# Recognizing the chain end of a host attachment protein

A surface that mixes hydrocarbon, charge and exposed backbone is a demanding one to bind. Nonpolar groups need close cover, while every polar group that loses its water needs a new partner. The host attachment protein of Algihabitans albus poses this problem where the end of the chain shown, which may be a single domain, lies beside neighboring loops.

Target sequence: MKAPVTRIVVADGFRARFFENHGIGQGIRPSDPAELSTPHPPSHEIASDRPGATRDRTGEALHAYAPKIDPKGQEKLKFVAQLGKLLTDQAGRGAYDRLVLVADPKTLGQLREALGKAAQDRIYAELNKDLTQLVEREIVDHLTEIVAL

Starting binder sequence: MDELERQADELAKEMKELMEKHPGLKDKHYEIAIGYFFKFLKKLKRSSDPKKKQLYLNVMKDLFKAAEQIANQ

Structure prediction before any mutation:
């Protein structure tokens, strides 16, 4: 069978679920790996609260050379970079022919920028919805709006 | 806009001609490809977003190719 292998990534900023389709009418199955997640959950941030508001003596805009990213944003960027590297390495190995990205609009944009050329060239479709919490059948219902399974 | 819809109509004509040439063909994947094909044609005609129209047209082209390969086996 020469049907293209389609890799489907359903992600938010801290978890990605991976599925693959091997042709029209074949449905989806979990890929290997089936999931990637950060060890630092979104509600688990590093906080160093200090009495008396000791964060900055001179305000937020004092140092234009190195703008700060909050800890939650740093963890998301690290995860999206890790996800982008994984997908790019897989594309370089020929593990899939087509890539489908499913995430909220902000995460999707960050992921597209984190993808190397091999993965970007394989993007087949995008769905701007956060479906990470849905069961597989519900994910399939959404996917059939943009791809044939 | 009008160009994408014109291309989709031409491809739909080709799909219908393929189906007429193979009226007794019973194949699960062939029937699934046809079903999706016309679903995406409908979505293309209802869309006002050129990027979505292009996506639907690309999917329709893939589906026609799959149906054609099965029919010509």
């Amino acid at each position: 069978m020469k049907a293209p292998v389609t890799r489907i990534v359903v992600a938010d900023g801290f978890r990605a679920r991976f599925f693959e389709n091997h042709g029209i009418g074949q449905g989806i199955r979990p890929s290997d790996p089936a999931e990637l997640s950060t060890p630092h959950p979104p509600s688990h941030e590093i906080a160093s609260d200090r009495p008396g508001a000791t964060r900055d003596r001179t305000g937020e805009a004092l140092h234009a050379y190195a703008p700060k990213i909050d800890p939650k944003g740093q963890e998301k960027l690290k995860f999206v970079a890790q996800l982008g590297k994984l997908l790019t390495d897989q594309a370089g190995r020929g593990a899939y022919d087509r890539l489908v990205l499913v995430a909220d609009p902000k995460t999707l944009g960050q992921l597209r920028e984190a993808l190397g050329k091999a993965a970007q060239d394989r993007i087949y479709a995008e769905l701007n919805k956060d479906l990470t919490q849905l069961v597989e059948r519900e994910i399939v219902d959404h996917l059939t709006e943009i791809v044939a399974l | 806009m009008d160009e994408l819809e014109r291309q989709a109509d031409e491809l739909a004509k080709e799909m219908k001609e393929l189906m007429e040439k193979h009226p007794g063909l019973k194949d699960k994947h062939y029937e699934i490809a046809i079903g999706y094909f016309f679903k995406f044609l409908k979505k293309l005609k209802r869309s006002s977003d050129p990027k979505k129209k292009q996506l639907y047209l690309n999917v329709m082209k893939d589906l026609f190719k799959a149906a054609e390969q099965i029919a010509n086996q």

All structures and binding outcomes here are computed predictions, and none comes from an assay.

The binder is a 73-residue miniprotein that meets the target with its second and third helices. Each variant is compared with the parent sequence, the best design up to that point. Mutations always belong to the binder.

## Helix 2 and the target's terminal segment

The first variant combines A33I and Y36R. Binder Ala33 only grazes target Ile24, while Tyr36 rests against target Thr144 and Ala148. On this prediction, the pair would make binding weaker. The model finds no reliable placement for the binder, so the new contacts are unknown. A charged arginine may be a poor substitute for a ring, but the bulkier residue at 33 could also be responsible.

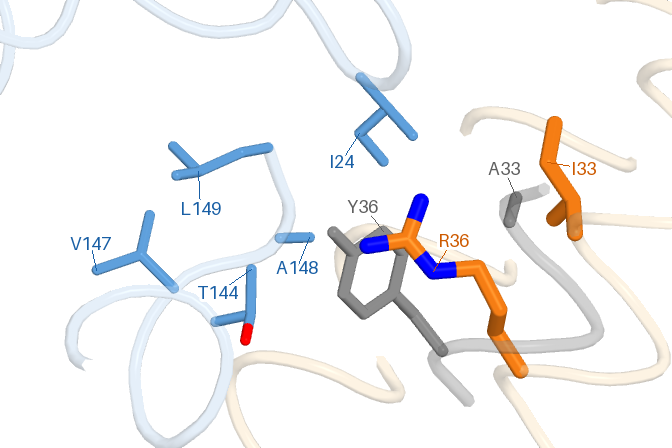
Y36R and A33I near target Ile24, Thr144 and Ala148, with old side chains in gray, new ones in orange and target residues in blue. The close-ups each come from a single predicted structure, whose polar contacts are dashed; the description keeps to bonds found in a majority of the models.

A33L and Y36F alter the same positions, enlarging the alanine near target Ile24 and removing the hydroxyl from the ring over Thr144 and Ala148. Introduced into the parent sequence, they produce a large loss in predicted binding. The complex is again poorly defined. Since the ring survives, the likely causes are the missing hydroxyl, crowding at 33, or both.

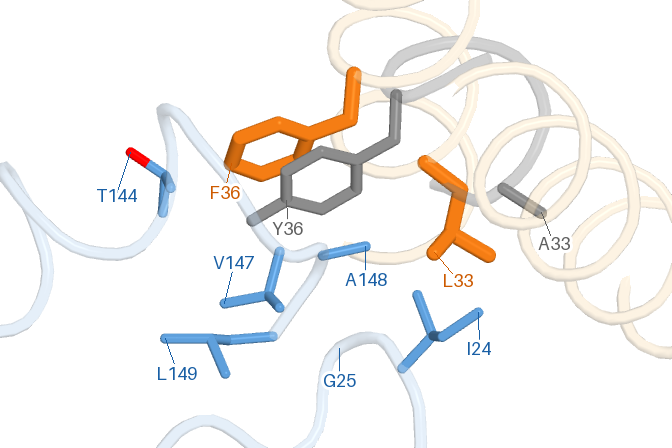
Y36F and A33L beside target Ile24, Gly25, Thr144 and Ala148.

Next, Y36V accompanies K43R. Besides the tyrosine over target Thr144 and Ala148, this changes a lysine that lies along target Glu145 and forms a salt bridge with it. With both applied, predicted binding is greatly reduced, and no dependable arrangement emerges. Arginine keeps the positive charge, whereas valine lacks the reach of tyrosine and suits helices less well. That makes Y36V the likelier cause, although this variant cannot separate the two.

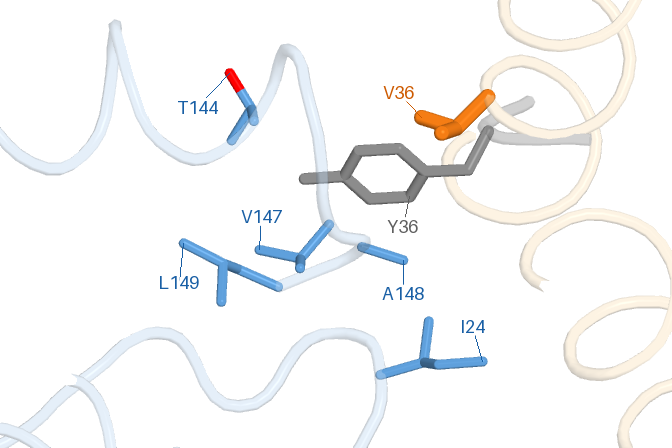
Y36V laid onto the parent's pose, with target Ile24, Thr144 and Ala148.

## Helix 3 opposite Ile24 and Arg98

L63W puts tryptophan in place of a leucine that touches target Ile24. The expected effect on affinity is strongly detrimental. The model cannot settle on a binding mode, perhaps because the broad, rigid indole needs more room than this position offers.

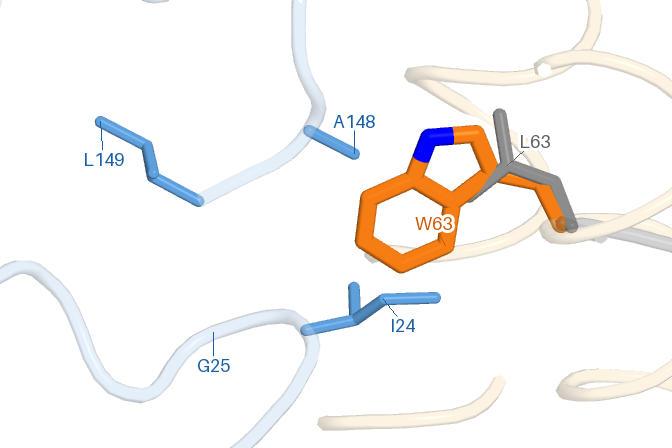
L63W superimposed on the parent's pose, near target Ile24, Gly25, Ala148 and Leu149.

D62Y replaces an aspartate that forms a salt bridge with target Arg98 and a hydrogen bond with target Tyr124. Applied to the parent sequence, it strongly disfavors binding in the model, and the binder's position becomes uncertain. A neutral phenol can still form hydrogen bonds, but it cannot balance the arginine's charge and would probably overshoot the place the carboxylate occupies.

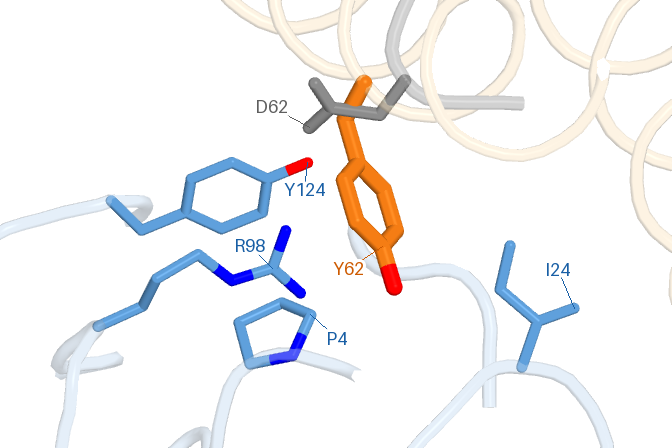
D62Y with target Arg98 and Tyr124, and nearby Pro4 and Ile24.

Y36H and D62E together change the ring over target Thr144 and Ala148 and the acid paired with Arg98 and Tyr124. On this prediction, they would make binding much weaker. No trustworthy complex is available to inspect. Histidine is smaller and more polar than tyrosine, and glutamate carries its charge one methylene farther out than aspartate. Either difference could spoil the fit, even though both mutations look conservative.

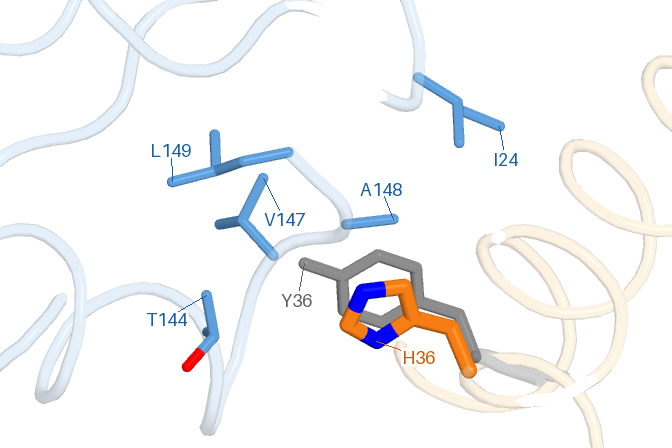
Y36H beside target Ile24, Thr144, Ala148 and Leu149.

D62R reverses the charge of the aspartate that engages target Arg98 and Tyr124. Introduced into the parent sequence, it produces a steep loss in computed binding and leaves the docking unresolved. Repulsion between the arginines is plausible. More generally, every replacement tried at 62 is longer than aspartate, so reach may matter as well as charge.

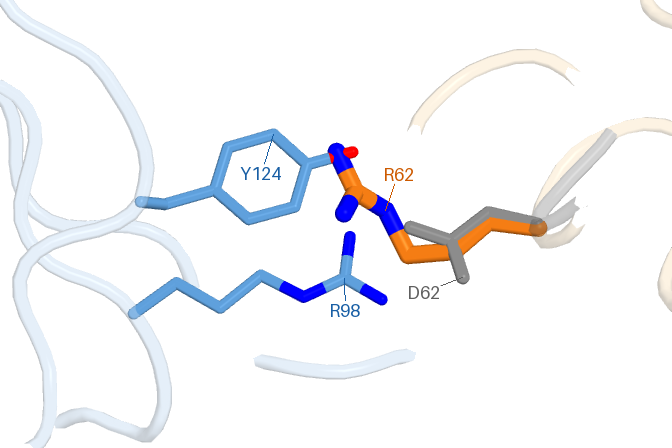
D62R placed on the parent's pose, facing target Arg98 and Tyr124.

## Side chains around Thr144 and Tyr124

K39L and V59I change one residue on each helix. Binder Lys39 donates a hydrogen bond to the backbone of target Thr144, and Val59 leans against target Tyr124. With the pair applied, predicted binding is reduced, and the geometry of the complex is unreliable. Leucine's side chain cannot donate that bond, and isoleucine adds bulk beside the target's ring, so either may contribute.

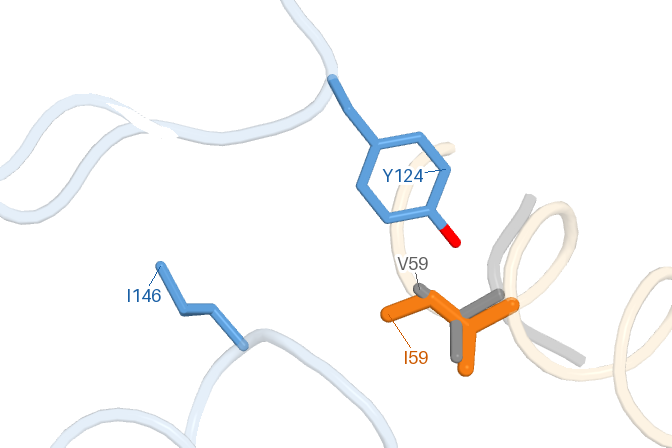
V59I next to target Tyr124 and Ile146.

Y36K changes only the tyrosine that covers target Thr144 and Ala148. Its predicted effect on affinity is severely detrimental, with no well-defined complex. Here the loss can be assigned to position 36 itself. A flexible, charged chain probably reproduces neither the flat surface of tyrosine nor the placement of its hydroxyl.

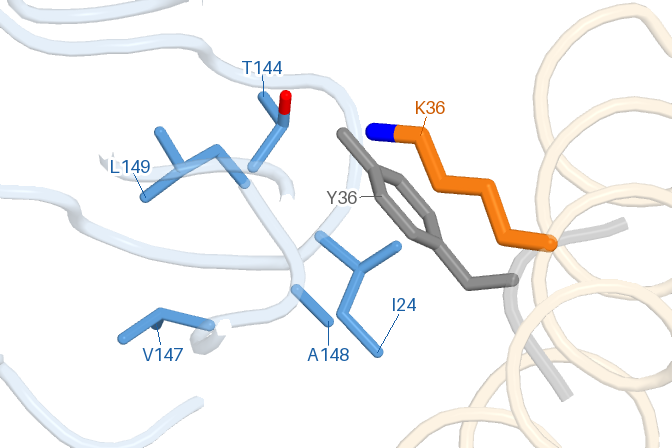
Y36K with target Ile24, Thr144, Val147, Ala148 and Leu149.

V59N and A66L both lie on helix 3, where Val59 contacts target Tyr124 and Ala66 just brushes target Ile24. Applied to the parent sequence, they strongly favor binding in the model, and this variant becomes the new parent.

Asn59 stays against Tyr124 and forms hydrogen bonds with it and with the backbone of target Ile146, while Leu66 reaches Ile24. Binder His29 also settles against Ile24, but Leu63 loosens its hold on that residue, Ile32 leaves target Gly25, and Phe40 draws away from target Glu145. The amide plausibly satisfies backbone that valine cannot, and the leucine covers nonpolar surface, but their separate contributions are unknown.

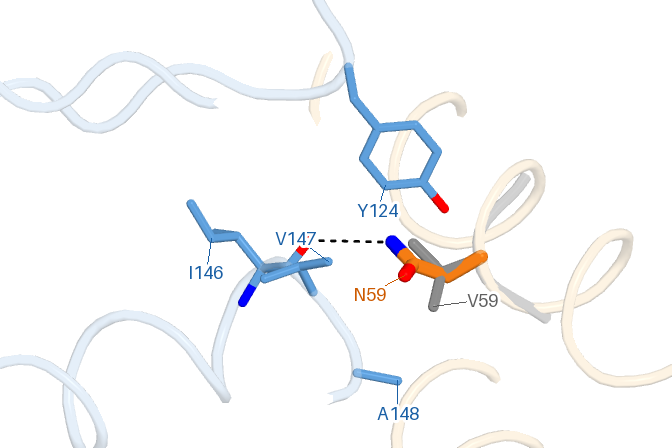
V59N among target Tyr124, Ile146, Val147 and Ala148.

N59F exchanges the new amide, with its bonds to target Tyr124 and the Ile146 backbone, for an aromatic ring. On this prediction, the mutation would make binding far weaker. The model no longer places the binder with any assurance. Phenylalanine cannot make those bonds and is probably too large, in keeping with a position that favors a compact polar group.

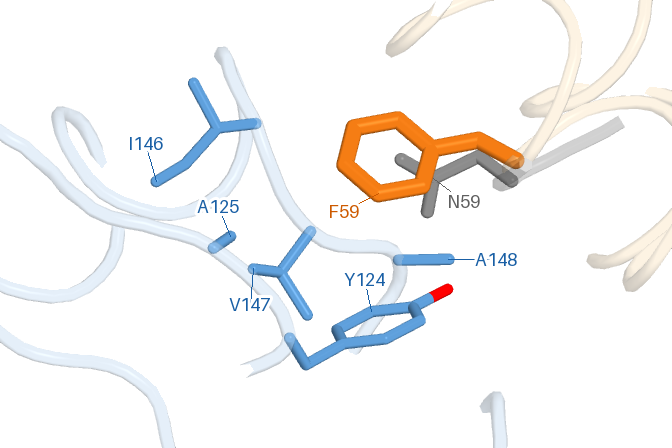
N59F near target Tyr124, Ala125 and Ile146 through Ala148.

## The end of helix 3 and the surface around Ile24

E68R reverses the charge of a binder glutamate that has no persistent contact with the target. Introduced into the parent sequence, it produces essentially no net change in predicted binding and is not kept. The arginine also stays clear of the target, which probably explains why its charge matters so little.

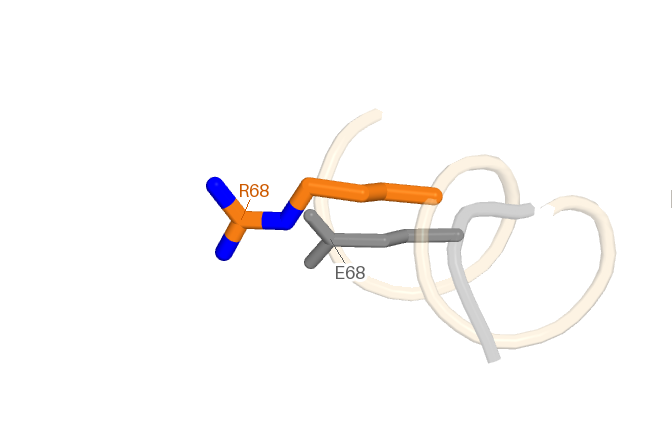
E68R, with no target residue close enough to be drawn.

L63A shortens a leucine that, in the present parent, only skims target Ile24 and Ala148. With it applied, predicted binding is greatly enhanced, and the mutation is carried forward.

Ala63 itself makes only glancing contact with Ile24, and the notable changes lie elsewhere. Binder His29 and Ile32 shift from target Ile24 to Gly25, Tyr36 gains contact with target Leu149, and Asn59 gives up its hydrogen bond to target Tyr124. Removing bulk may let the helices seat more comfortably. That reading also fits the loss with tryptophan at 63, although L63W is tested in an earlier parent.

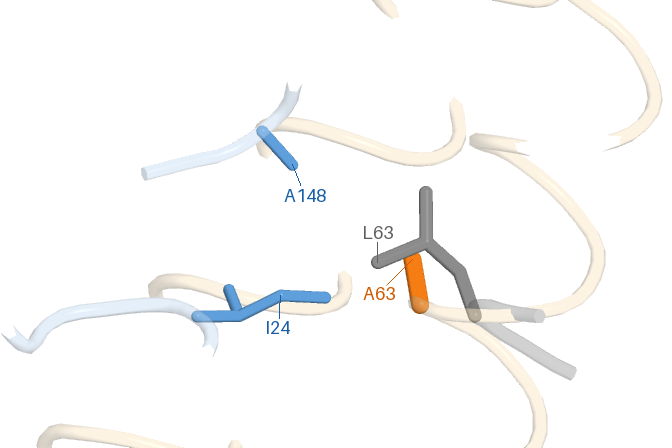
L63A opposite target Ile24 and Ala148.

Y36E comes paired with L66I. Binder Tyr36 now touches target Ile24, Thr144, Ala148 and Leu149 and forms a hydrogen bond with the Leu149 backbone, while Leu66 lies against Ile24. The expected effect on affinity is strongly detrimental, so the parent stands.

Glu36 retains only Ala148, and Ile66 scarcely reaches Ile24. The parent's salt bridge from Lys39 to target Glu145 disappears, though Asn59 regains its bond to Tyr124. Both mutations uncover nonpolar target surface, and either or both could account for the loss.

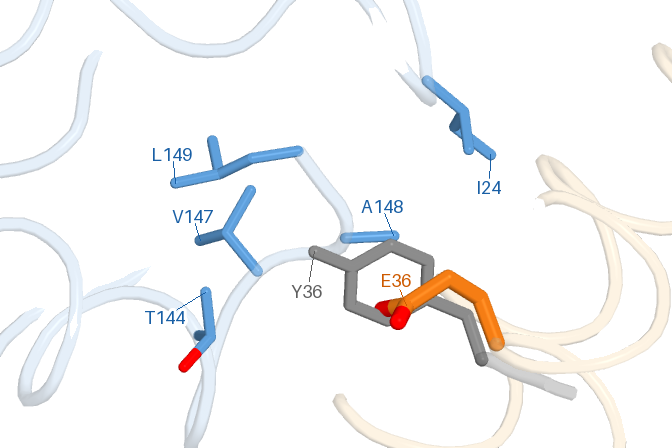
Y36E beside target Ile24, Thr144, Ala148 and Leu149.

## Helix 2 along Glu145

K43W replaces the lysine that lies along target Glu145 and pairs with its charge. Applied to the parent sequence, it disfavors binding in the model and is set aside. Tryptophan still touches Glu145 but cannot form a salt bridge, and the bridge from binder Lys39 goes too. Asn59 again recovers its bond to target Tyr124, which apparently does not make up for leaving the acid unpaired.

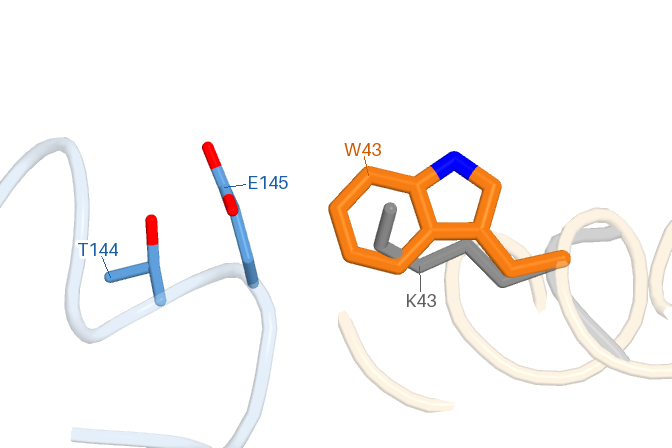
K43W next to target Thr144 and Glu145.

F40L trims a phenylalanine that spans target Glu145, Ile146, Val147 and Ala148. On this prediction, it would make binding much weaker, and no credible bound arrangement remains. Leucine is also nonpolar, so the loss suggests that this stretch needs the breadth and flatness of a ring.

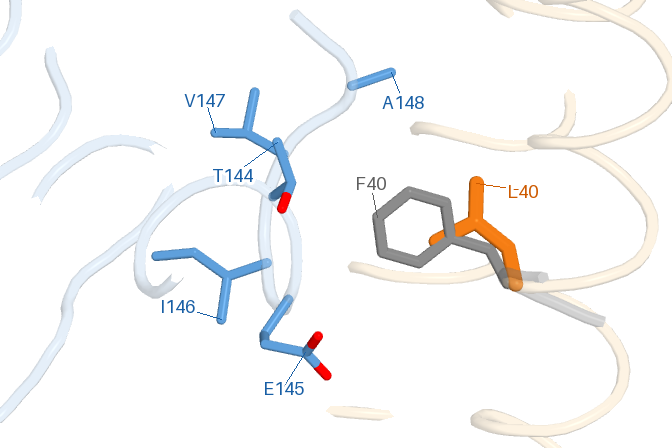
F40L overlaid on the parent's pose, along target Thr144 through Ala148.

F40Y adds a hydroxyl to the same ring across target Glu145 through Ala148. Introduced into the parent sequence, it produces a loss in predicted binding, though a smaller one than F40L, and is not retained.

Tyr40 forms hydrogen bonds with the backbone of target Thr144, Val147 and Ala148, and binder Lys65 picks up contact with target Met1. The ring remains against Val147 and Ala148 but leaves Glu145 and Ile146. The new bonds may not repay the lost cover and the cost of stripping water from the hydroxyl.

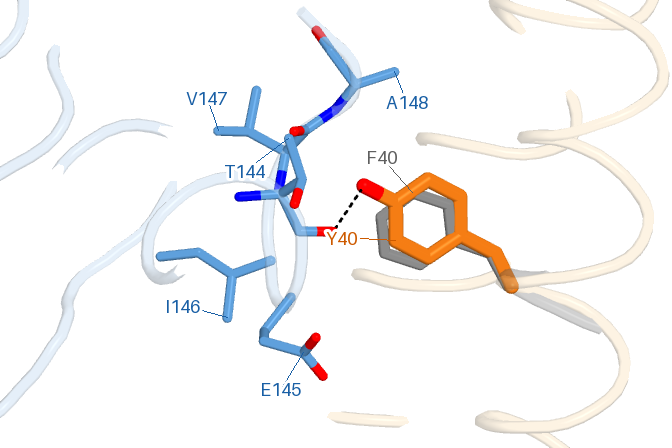
F40Y along target Thr144, Glu145, Ile146, Val147 and Ala148.

## The whole interface

The best design overall carries V59N, L63A and A66L. It is predicted to bind far better than the starting design, and its interface is modelled with confidence.

Final binder sequence: MDELERQADELAKEMKELMEKHPGLKDKHYEIAIGYFFKFLKKLKRSSDPKKKQLYLNNMKDAFKLAEQIANQ

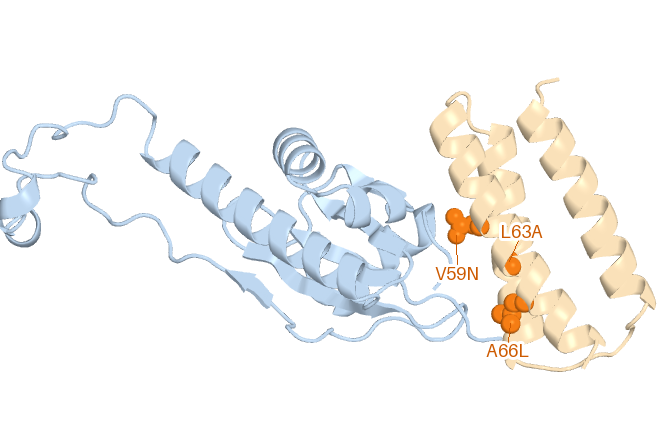
The final complex, with the target in pale blue, the binder in pale orange and side chains that differ from the start as orange spheres.

Along the target's terminal segment, the predictions favor aromatic rings on binder helix 2. Tyrosine at 36 bridges Ile24 and the chain end and bonds to the Leu149 backbone, while phenylalanine at 40 covers Glu145 through Ala148. Lysines at 39 and 43 pair with target Glu145, and Lys39 also bonds to the Thr144 backbone.

On helix 3, the predictions favor aspartate at 62 for target Arg98 and Tyr124, and a small residue at 63. They also favor, as a pair, asparagine at 59 for the backbone of target Ile146 and Ala148, and leucine at 66 for target Ile24. Binder His29 and Ile32 meet the target's loop at Gly25, and Leu55 and Asn58 flank target Tyr124, though none of these is varied.

The changes to avoid, by the same predictions, are large rings at binder positions 59, 62 and 63, a positive charge at 62, loss of the charge at 43, and replacement of Tyr36 or Phe40. An added hydrogen bond is no guarantee of a predicted gain, and at a lightly engaged position such as 63, a smaller side chain can serve better than a larger one.